# Mutating a minibinder against phosphoglycerate mutase

The target is phosphoglycerate mutase from Planctomycetia.

Target sequence: MPEHLILIRSAATDYDVQGRIRGTLDIPLCAAGIAEAERIGAGLAGRGIDAVHAAASACAVETGRIVAAACGLPLQRIARLRNLDQGLWQGMLIEDIRRKQPRLHRQWQDNPWSVAAPEGELVEEACERVAAALEKLVRRHPSGRVALVVPTPLDRIVAWLVAGAPLGDLWGIDPDRHNPVEIPIAAQWRAATRRRRAQAL

Starting binder sequence: MLSKEDKQNYKLIKKVAKKLKKYIKKKKYDKFEKTLQELMDFLKDFGDGLFSEETLEKLQEELQELYDKHYDKRKKDKDDDDDD

Co-folded model of the target and the binder:
């Protein structure tokens, strides 16, 4: 298994700037997002990155293409790694949800495990399929430093699965979270497996 | 004409409407009613902010037609079970 996972949150789209929920919608990077991806790629260039993978989302693939090019690597897409399906919330302003459904907004803010968007998936459901994709990813890399590009809030789910980092407030991007984040996955994988099994029970 | 964002929301609602048609065909009547209730509640809370009144009326008319078809099919299945 790789020694390190370099977890990269996909760069900004217009929806992120507007405070809109992207979920599984394919929204391209905005100009600021392209510049952000270029800075991430420049920061990783020459640092011994062995592979660059991306989730299937347009913003993740675009971010991953820029990062992989800066590292001199091909981009490897993970077709079954999809963002959290946020159902009918997708495309909506977060502020409109807060105003029109304040109790539901607070419930998801405080405990995202407890509720899903209408026609969306529970975080627990996403964790099950993401864990399976991560197991396959780690088996493909017997050693090294592997970059994985995922959109928000899938980045929070991956961090929880791999490192036990709390999900936090999933409404929008957390500006205090670092991007990218280097996770010593070889040291933490057994504990991550126990956390996933305990949550499912 | 719908904005880019309104077109995205419209597509999502049409996907749910397609699921409702599938639930009628598959006789998933409880899933139909639960899903329709979720969609109607969503349109009640957000519809006027997402769509013109004309578009919202068309969506509501489509959902009413699906409900009527569901009701007739569920009633027929219940009558056939009771008679047989």
């Amino acid at each position: 298994m790789p020694e390190h996972l370099i977890l990269i949150r996909s760069a900004a789209t217009d929806y992120d700037v507007q405070g809109r929920i992207r979920g599984t919608l394919d929204i391209p990077l905005c100009a600021a997002g392209i510049a952000e991806a270029e800075r991430i790629g420049a920061g990783l260039a020459g640092r011994g990155i062995d592979a660059v993978h991306a989730a299937a989302s347009a913003c993740a693939v675009e971010t991953g293409r820029i990062v992989a090019a800066a590292c001199g690597l091909p981009l490897q897409r993970i077709a079954r790694l999809r963002n959290l399906d946020q159902g009918l919330w997708q495309g909506m302003l977060i502020e409109d949800i807060r105003r029109k459904q304040p109790r539901l907004h607070r419930q998801w803010q405080d405990n995202p495990w407890s509720v899903a968007a209408p026609e969306g998936e529970l975080v627990e459901e996403a964790c099950e399929r993401v864990a399976a994709a991560l197991e396959k990813l780690v088996r493909r890399h017997p050693s090294g430093r592997v970059a994985l590009v995922v959109p928000t809030p899938l980045d929070r789910i991956v961090a929880w699965l791999v490192a036990g980092a709390p999900l936090g407030d999933l409404w929008g991007i957390d500006p205090d979270r670092h991007n990218p984040v280097e996770i010593p996955i070889a040291a933490q994988w057994r504990a991550a497996t126990r956390r996933r099994r305990a949550q499912a029970l | 004409m719908l904005s880019k964002e309104d077109k995205q929301n419209y597509k999502l609602i049409k996907k749910v409407a397609k699921k409702l048609k599938k639930y009628i065909k598959k006789k998933k009547y409880d899933k139909f009613e639960k899903t329709l209730q979720e969609l109607m509640d969503f349109l009640k809370d957000f519809g006027d902010g997402l769509f013109s009144e004309e578009t919202l009326e068309k969506l509501q008319e489509e959902l009413q037609e699906l409900y009527d078809k569901h009701y007739d099919k569920r009633k027929k299945d219940k009558d056939d079970d009771d008679d047989d």

All structures and effects on binding described here came from prediction, not from laboratory measurement.

1. The binder mutations Gln8Met, Lys19Tyr and Glu38Val together lowered predicted affinity sharply. In the starting design, Gln8 on the first helix lay against target Leu25, and Lys19 formed a salt bridge with target Glu119. Glu38, on the second helix, rested on target Pro118, close to the like charge of Glu119. The variant could not be placed reliably on the target. Losing the salt bridge may have contributed, but the mutations were not tested separately. The starting design remained the baseline.

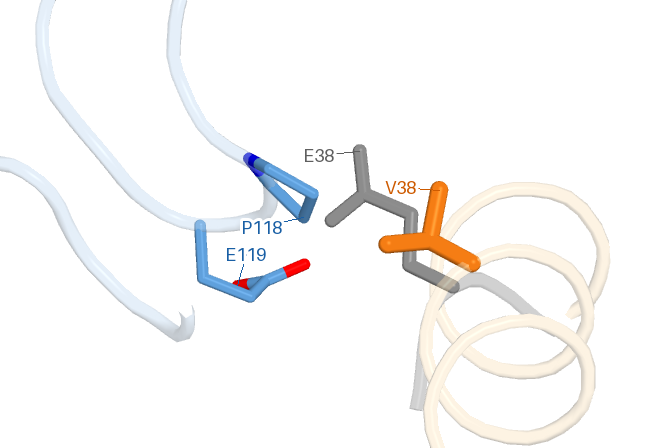
Glu38Val is shown near target Pro118 and Glu119, with the old side chain gray, the new one orange and target residues blue. Each close-up shows one of several predicted models, with close polar atoms joined by dashes; a bond that most other predictions lack is treated as absent in the text.

2. Leu12His with Phe46Tyr came out far behind in the prediction. Binder Leu12 had touched target Gln90, while Phe46, on the second helix, had nestled among target Met92, Ile97, Lys100 and Gln101. Both mutations put polar groups on nonpolar contact residues, and no dependable binding arrangement emerged.

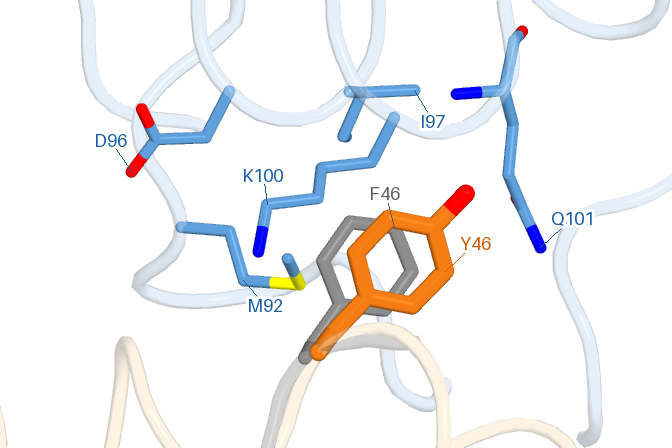
Phe46Tyr is shown with target Met92, Asp96, Ile97, Lys100 and Gln101, the variant overlaid on the earlier design's pose.

3. Glu5Arg with Phe46Thr was expected to hurt binding severely. Binder Glu5 had lain against target Tyr15 and Arg20, so arginine there risked charge repulsion, and threonine offered far less surface than the Phe46 ring. Either could have mattered, since the model found no convincing complex to inspect.

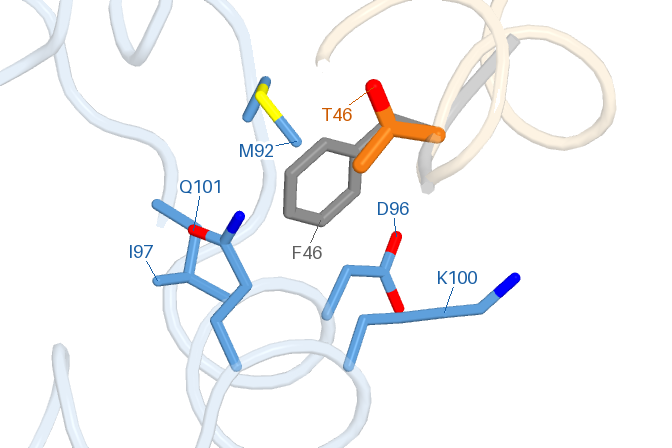
Phe46Thr is superimposed on the earlier design's pose, beside target Met92, Asp96, Ile97, Lys100 and Gln101.

4. Phe46Tyr alone caused a large drop in predicted affinity. One added hydroxyl was enough to leave the binder's position uncertain, so this mutation could have accounted for variant 2 without Leu12His. The site around target Met92 and Ile97 probably lacked either room or a hydrogen-bonding partner for the hydroxyl.

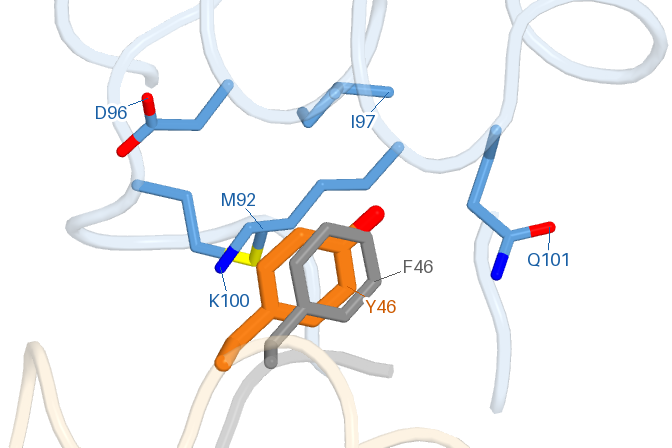
Phe46Tyr is shown among target Met92, Asp96, Ile97, Lys100 and Gln101.

5. Leu39Ala left predicted affinity essentially unchanged. At this second-helix position, leucine and alanine both only grazed target Leu88. Elsewhere, binder Ile13 reached Leu88 and Thr35 gained a hydrogen bond to target Glu119, while Asp45 lost its backbone hydrogen bond with target Lys100. Leucine's bulk seemed dispensable here, but with no clear gain the baseline was kept.

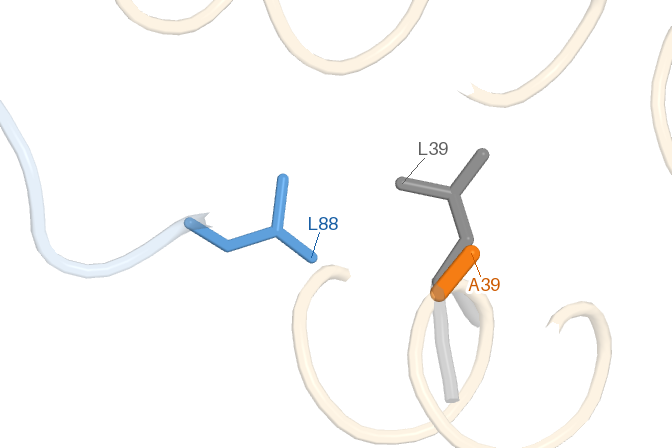
Leu39Ala is shown next to target Leu88.

6. With Phe46Asn, the binder fell far behind the baseline in the prediction and had no trustworthy placement. Asparagine is small and polar, and presumably could not replace the ring's contact with target Met92, Ile97 and the hydrocarbon stem of Lys100.

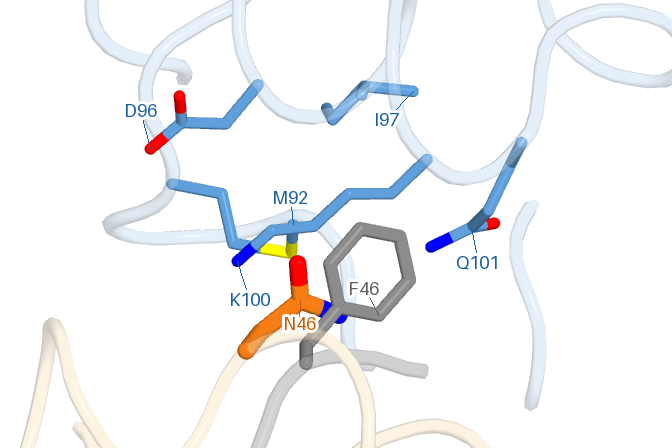
Phe46Asn is shown with target Met92, Asp96, Ile97, Lys100 and Gln101.

7. Glu38His increased predicted affinity greatly. Histidine kept the contact with target Pro118 and also lay against Glu119, forming a hydrogen bond to it. Replacing a repelling carboxylate with a hydrogen-bond donor was the likely benefit. Binder Leu12 also reached target Leu88. Thr35 bonded to Glu119 and Asp45 lost its bond to Lys100, but both shifts had occurred in variant 5 without a gain. This variant became the baseline.

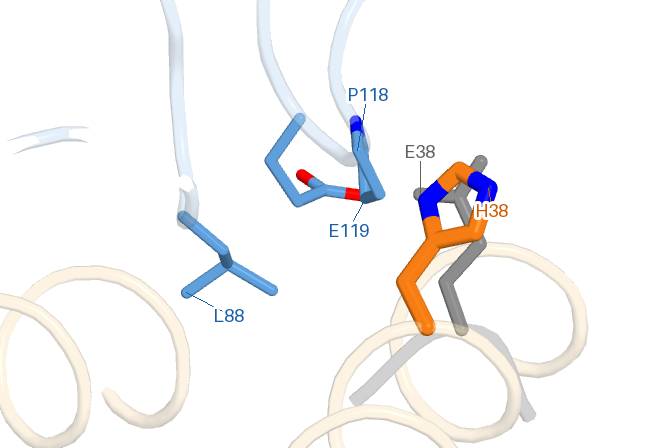
Glu38His is shown with target Leu88, Pro118 and Glu119.

8. Combining Leu12His and Phe46Gln was expected to hurt considerably. Binder His12 left target Leu88 for Leu25, Gly87 and Gln90, making hydrogen bonds to Gln90 and the Gly87 backbone. Gln46, however, touched only Met92, whereas phenylalanine had also reached Asp96, Ile97, Lys100 and Gln101. Binder Asp45 lost its bond to Gln101, Leu50 lost Met92, and Glu5 moved from target Arg20 toward the like-charged Asp14. New polar contacts, including one from binder Asn9 to target Tyr15, apparently could not make up for these disruptions.

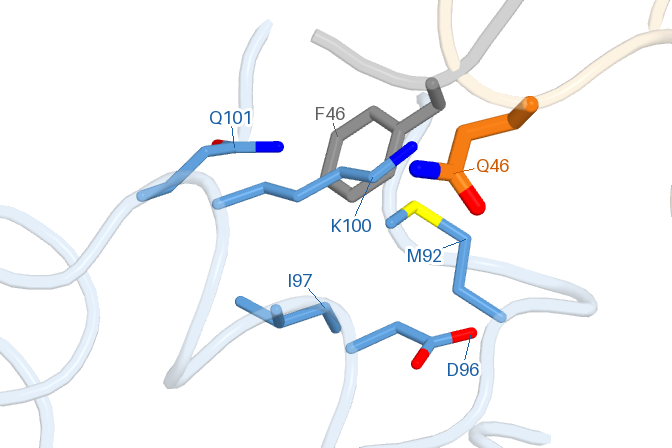
Phe46Gln is shown beside target Met92, Asp96, Ile97, Lys100 and Gln101.

9. Gln8Ile, Ile13Val and Gly49Gln together came out ahead in the prediction. Binder Gln8 had only skimmed target Tyr15 and Leu25, whereas isoleucine settled against Leu25, a natural nonpolar pairing. Gln49, on the second helix, formed a hydrogen bond to target Asp96 where glycine had made no lasting contact. Neither residue at position 13 engaged the target steadily, and binder Val16 replaced Leu12 against target Leu88. The new contacts at positions 8 and 49 were plausible sources of the gain, though neither was isolated. All three mutations entered the baseline.

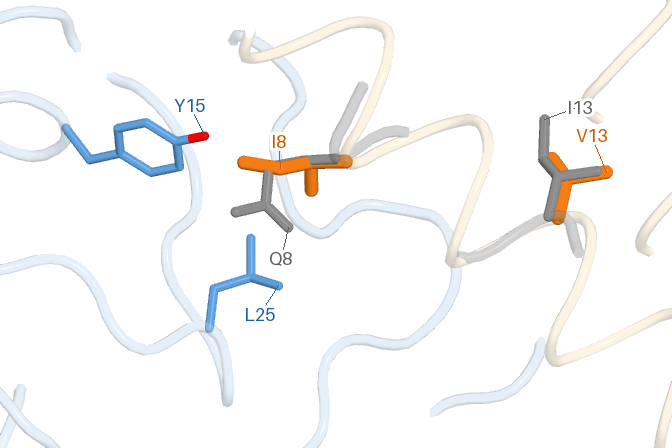
Gln8Ile and Ile13Val are shown with target Tyr15 and Leu25.

10. Predicted affinity decreased steeply with Phe42Trp and Phe46Tyr. Binder Phe42 had covered target Leu88 and Met92, one helical turn from Phe46. With both rings enlarged, no reliable complex was obtained. Tryptophan may have crowded the surface, but Phe46Tyr had already been damaging alone, so the effect of Trp42 remained unknown.

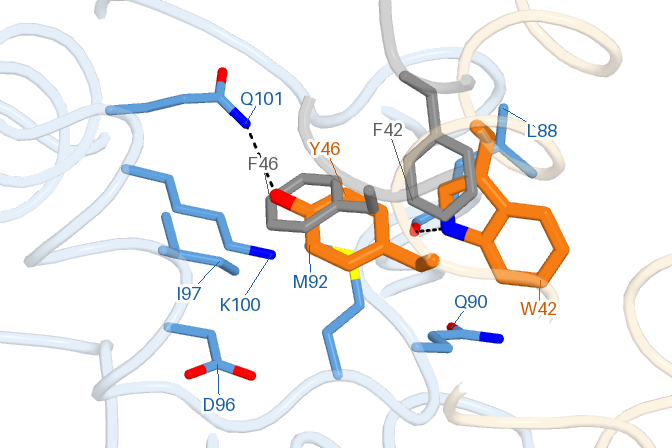
Phe42Trp and Phe46Tyr are shown with target Leu88, Gln90, Met92, Asp96, Ile97, Lys100 and Gln101.

11. Asn9Ser with Thr35Ser was expected to help binding. Binder Asn9 had brushed target Gln90, Gly91 and Met92, and serine brushed only Gln90 and Met92. Ser35 kept the hydroxyl and its hydrogen bond to target Glu119 but lost threonine's packing against that residue. These contacts did not explain the improvement. Both mutations were carried into the baseline.

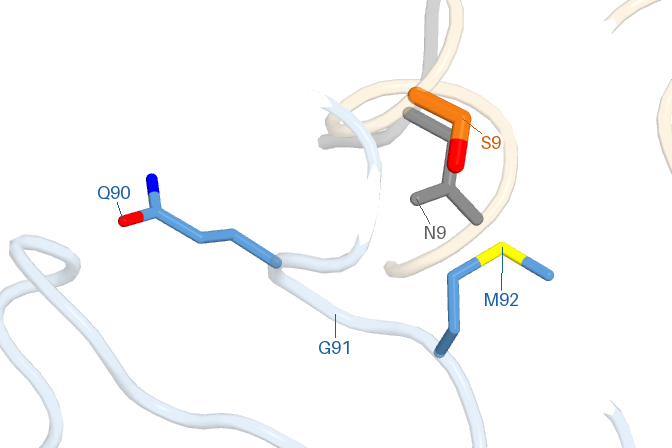
Asn9Ser is shown near target Gln90, Gly91 and Met92.

12. His38Phe with Asp45Pro finished well behind in the prediction, by a large margin. Phenylalanine could not hydrogen-bond to target Glu119 and made only slight contact with it and Pro118. Pro45 lost aspartate's hydrogen bond to target Gln101 and, lacking a backbone NH, may have strained the second helix. Binder Gln49 gained a bond to target Lys100, but Glu5 lost Tyr15 and Arg20. The result was consistent with position 38 needing a donor, although proline could also have been responsible.

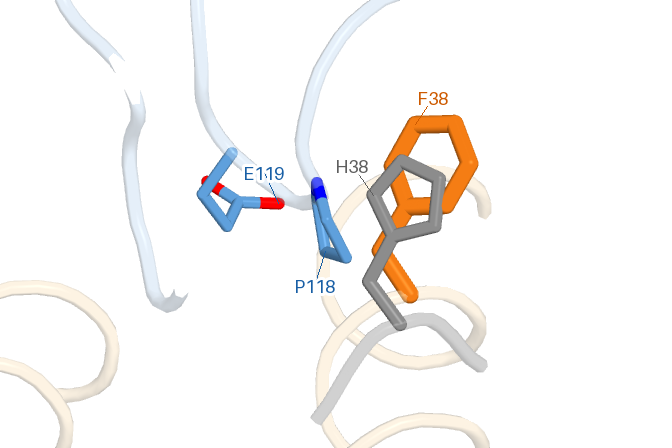
His38Phe is shown beside target Pro118 and Glu119.

13. Phe46Gln with Leu50Met brought a large decrease in predicted affinity. As in variant 8, binder Gln46 retained only target Met92. Met50 did not maintain leucine's contact with Met92, and Glu5 lost its hold on target Tyr15 and Arg20. The recurring pattern pointed to the missing ring, without clearing Leu50Met.

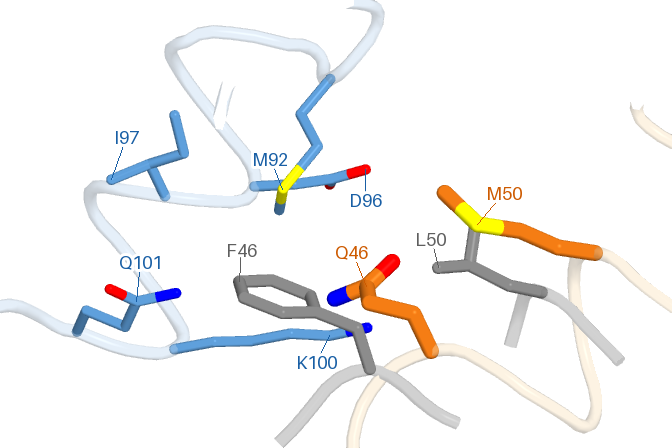
Phe46Gln and Leu50Met are shown with target Met92, Asp96, Ile97, Lys100 and Gln101.

14. Ser35Glu, Leu39Met and Leu50Met together were expected to hurt badly. In the baseline, binder Ser35 bonded to target Glu119, Leu39 rested on Leu88, and Leu50 lay against Met92. The variant gave no credible binding arrangement. Glu35 probably reintroduced repulsion with Glu119, though the methionines may have shared the blame.

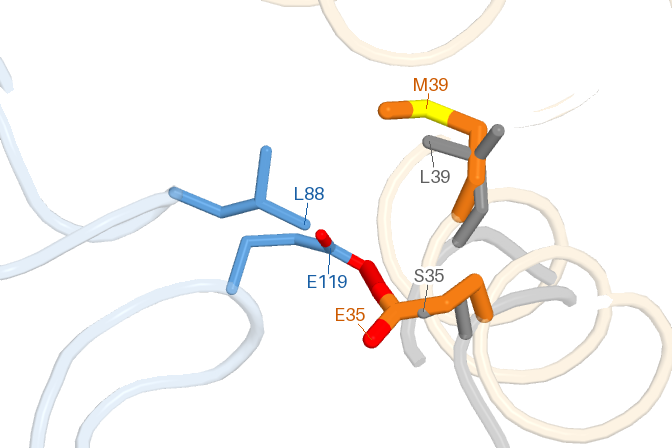
Ser35Glu and Leu39Met are shown with target Leu88 and Glu119.

15. Glu5Met with Lys34Val came out about level in the prediction. Binder Glu5 had hydrogen-bonded to target Tyr15 and touched Arg20, whereas methionine made no persistent contact. Position 34, on the second helix, stayed at the fringe of target Glu119 with either side chain. The Glu5 contacts therefore seemed to contribute little, and the baseline was retained.

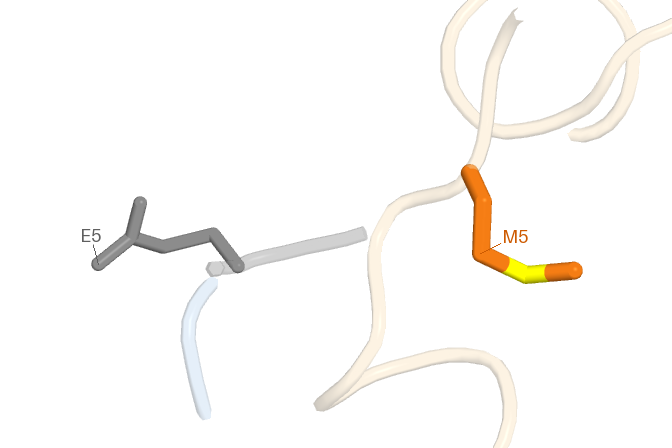
Glu5Met is shown with the old binder overlaid on the new pose and no target residue near enough to draw.

The best design was variant 11, carrying Gln8Ile, Asn9Ser, Ile13Val, Thr35Ser, Glu38His and Gly49Gln. Its interface was modelled with confidence, and it came out far ahead of the starting design in the prediction.

Final binder sequence: MLSKEDKISYKLVKKVAKKLKKYIKKKKYDKFEKSLQHLMDFLKDFGDQLFSEETLEKLQEELQELYDKHYDKRKKDKDDDDDD

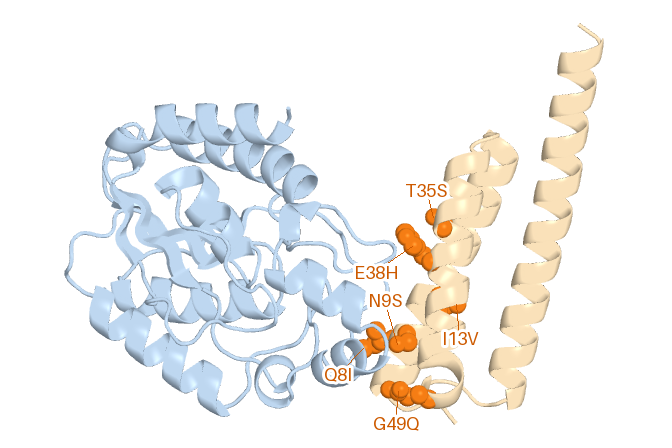
The final complex is shown with the target pale blue, the binder pale orange and the side chains that differ from the start as orange spheres.

Overall, the predictions favored a nonpolar core centered on binder Phe46, set among target Met92, Asp96, Ile97, Lys100 and Gln101. Every variant that replaced this ring fell far behind. Binder Val16, Leu39, Phe42 and Leu50 extended the core over target Leu88 and Met92, although position 39 tolerated alanine in the starting design.

Around target Glu119, the predictions favored donors and positive charge: binder His38, which gave the clearest single gain, along with Ser35 and Lys19. At the edges, a nonpolar Ile8 against target Leu25 and a donor at position 49 for target Asp96 were favored as part of a group, while positions 5 and 34 appeared more forgiving. The predictions argued against polar or hydroxyl-bearing replacements for Phe46 and against acidic side chains facing Glu119, and more tentatively against proline at position 45.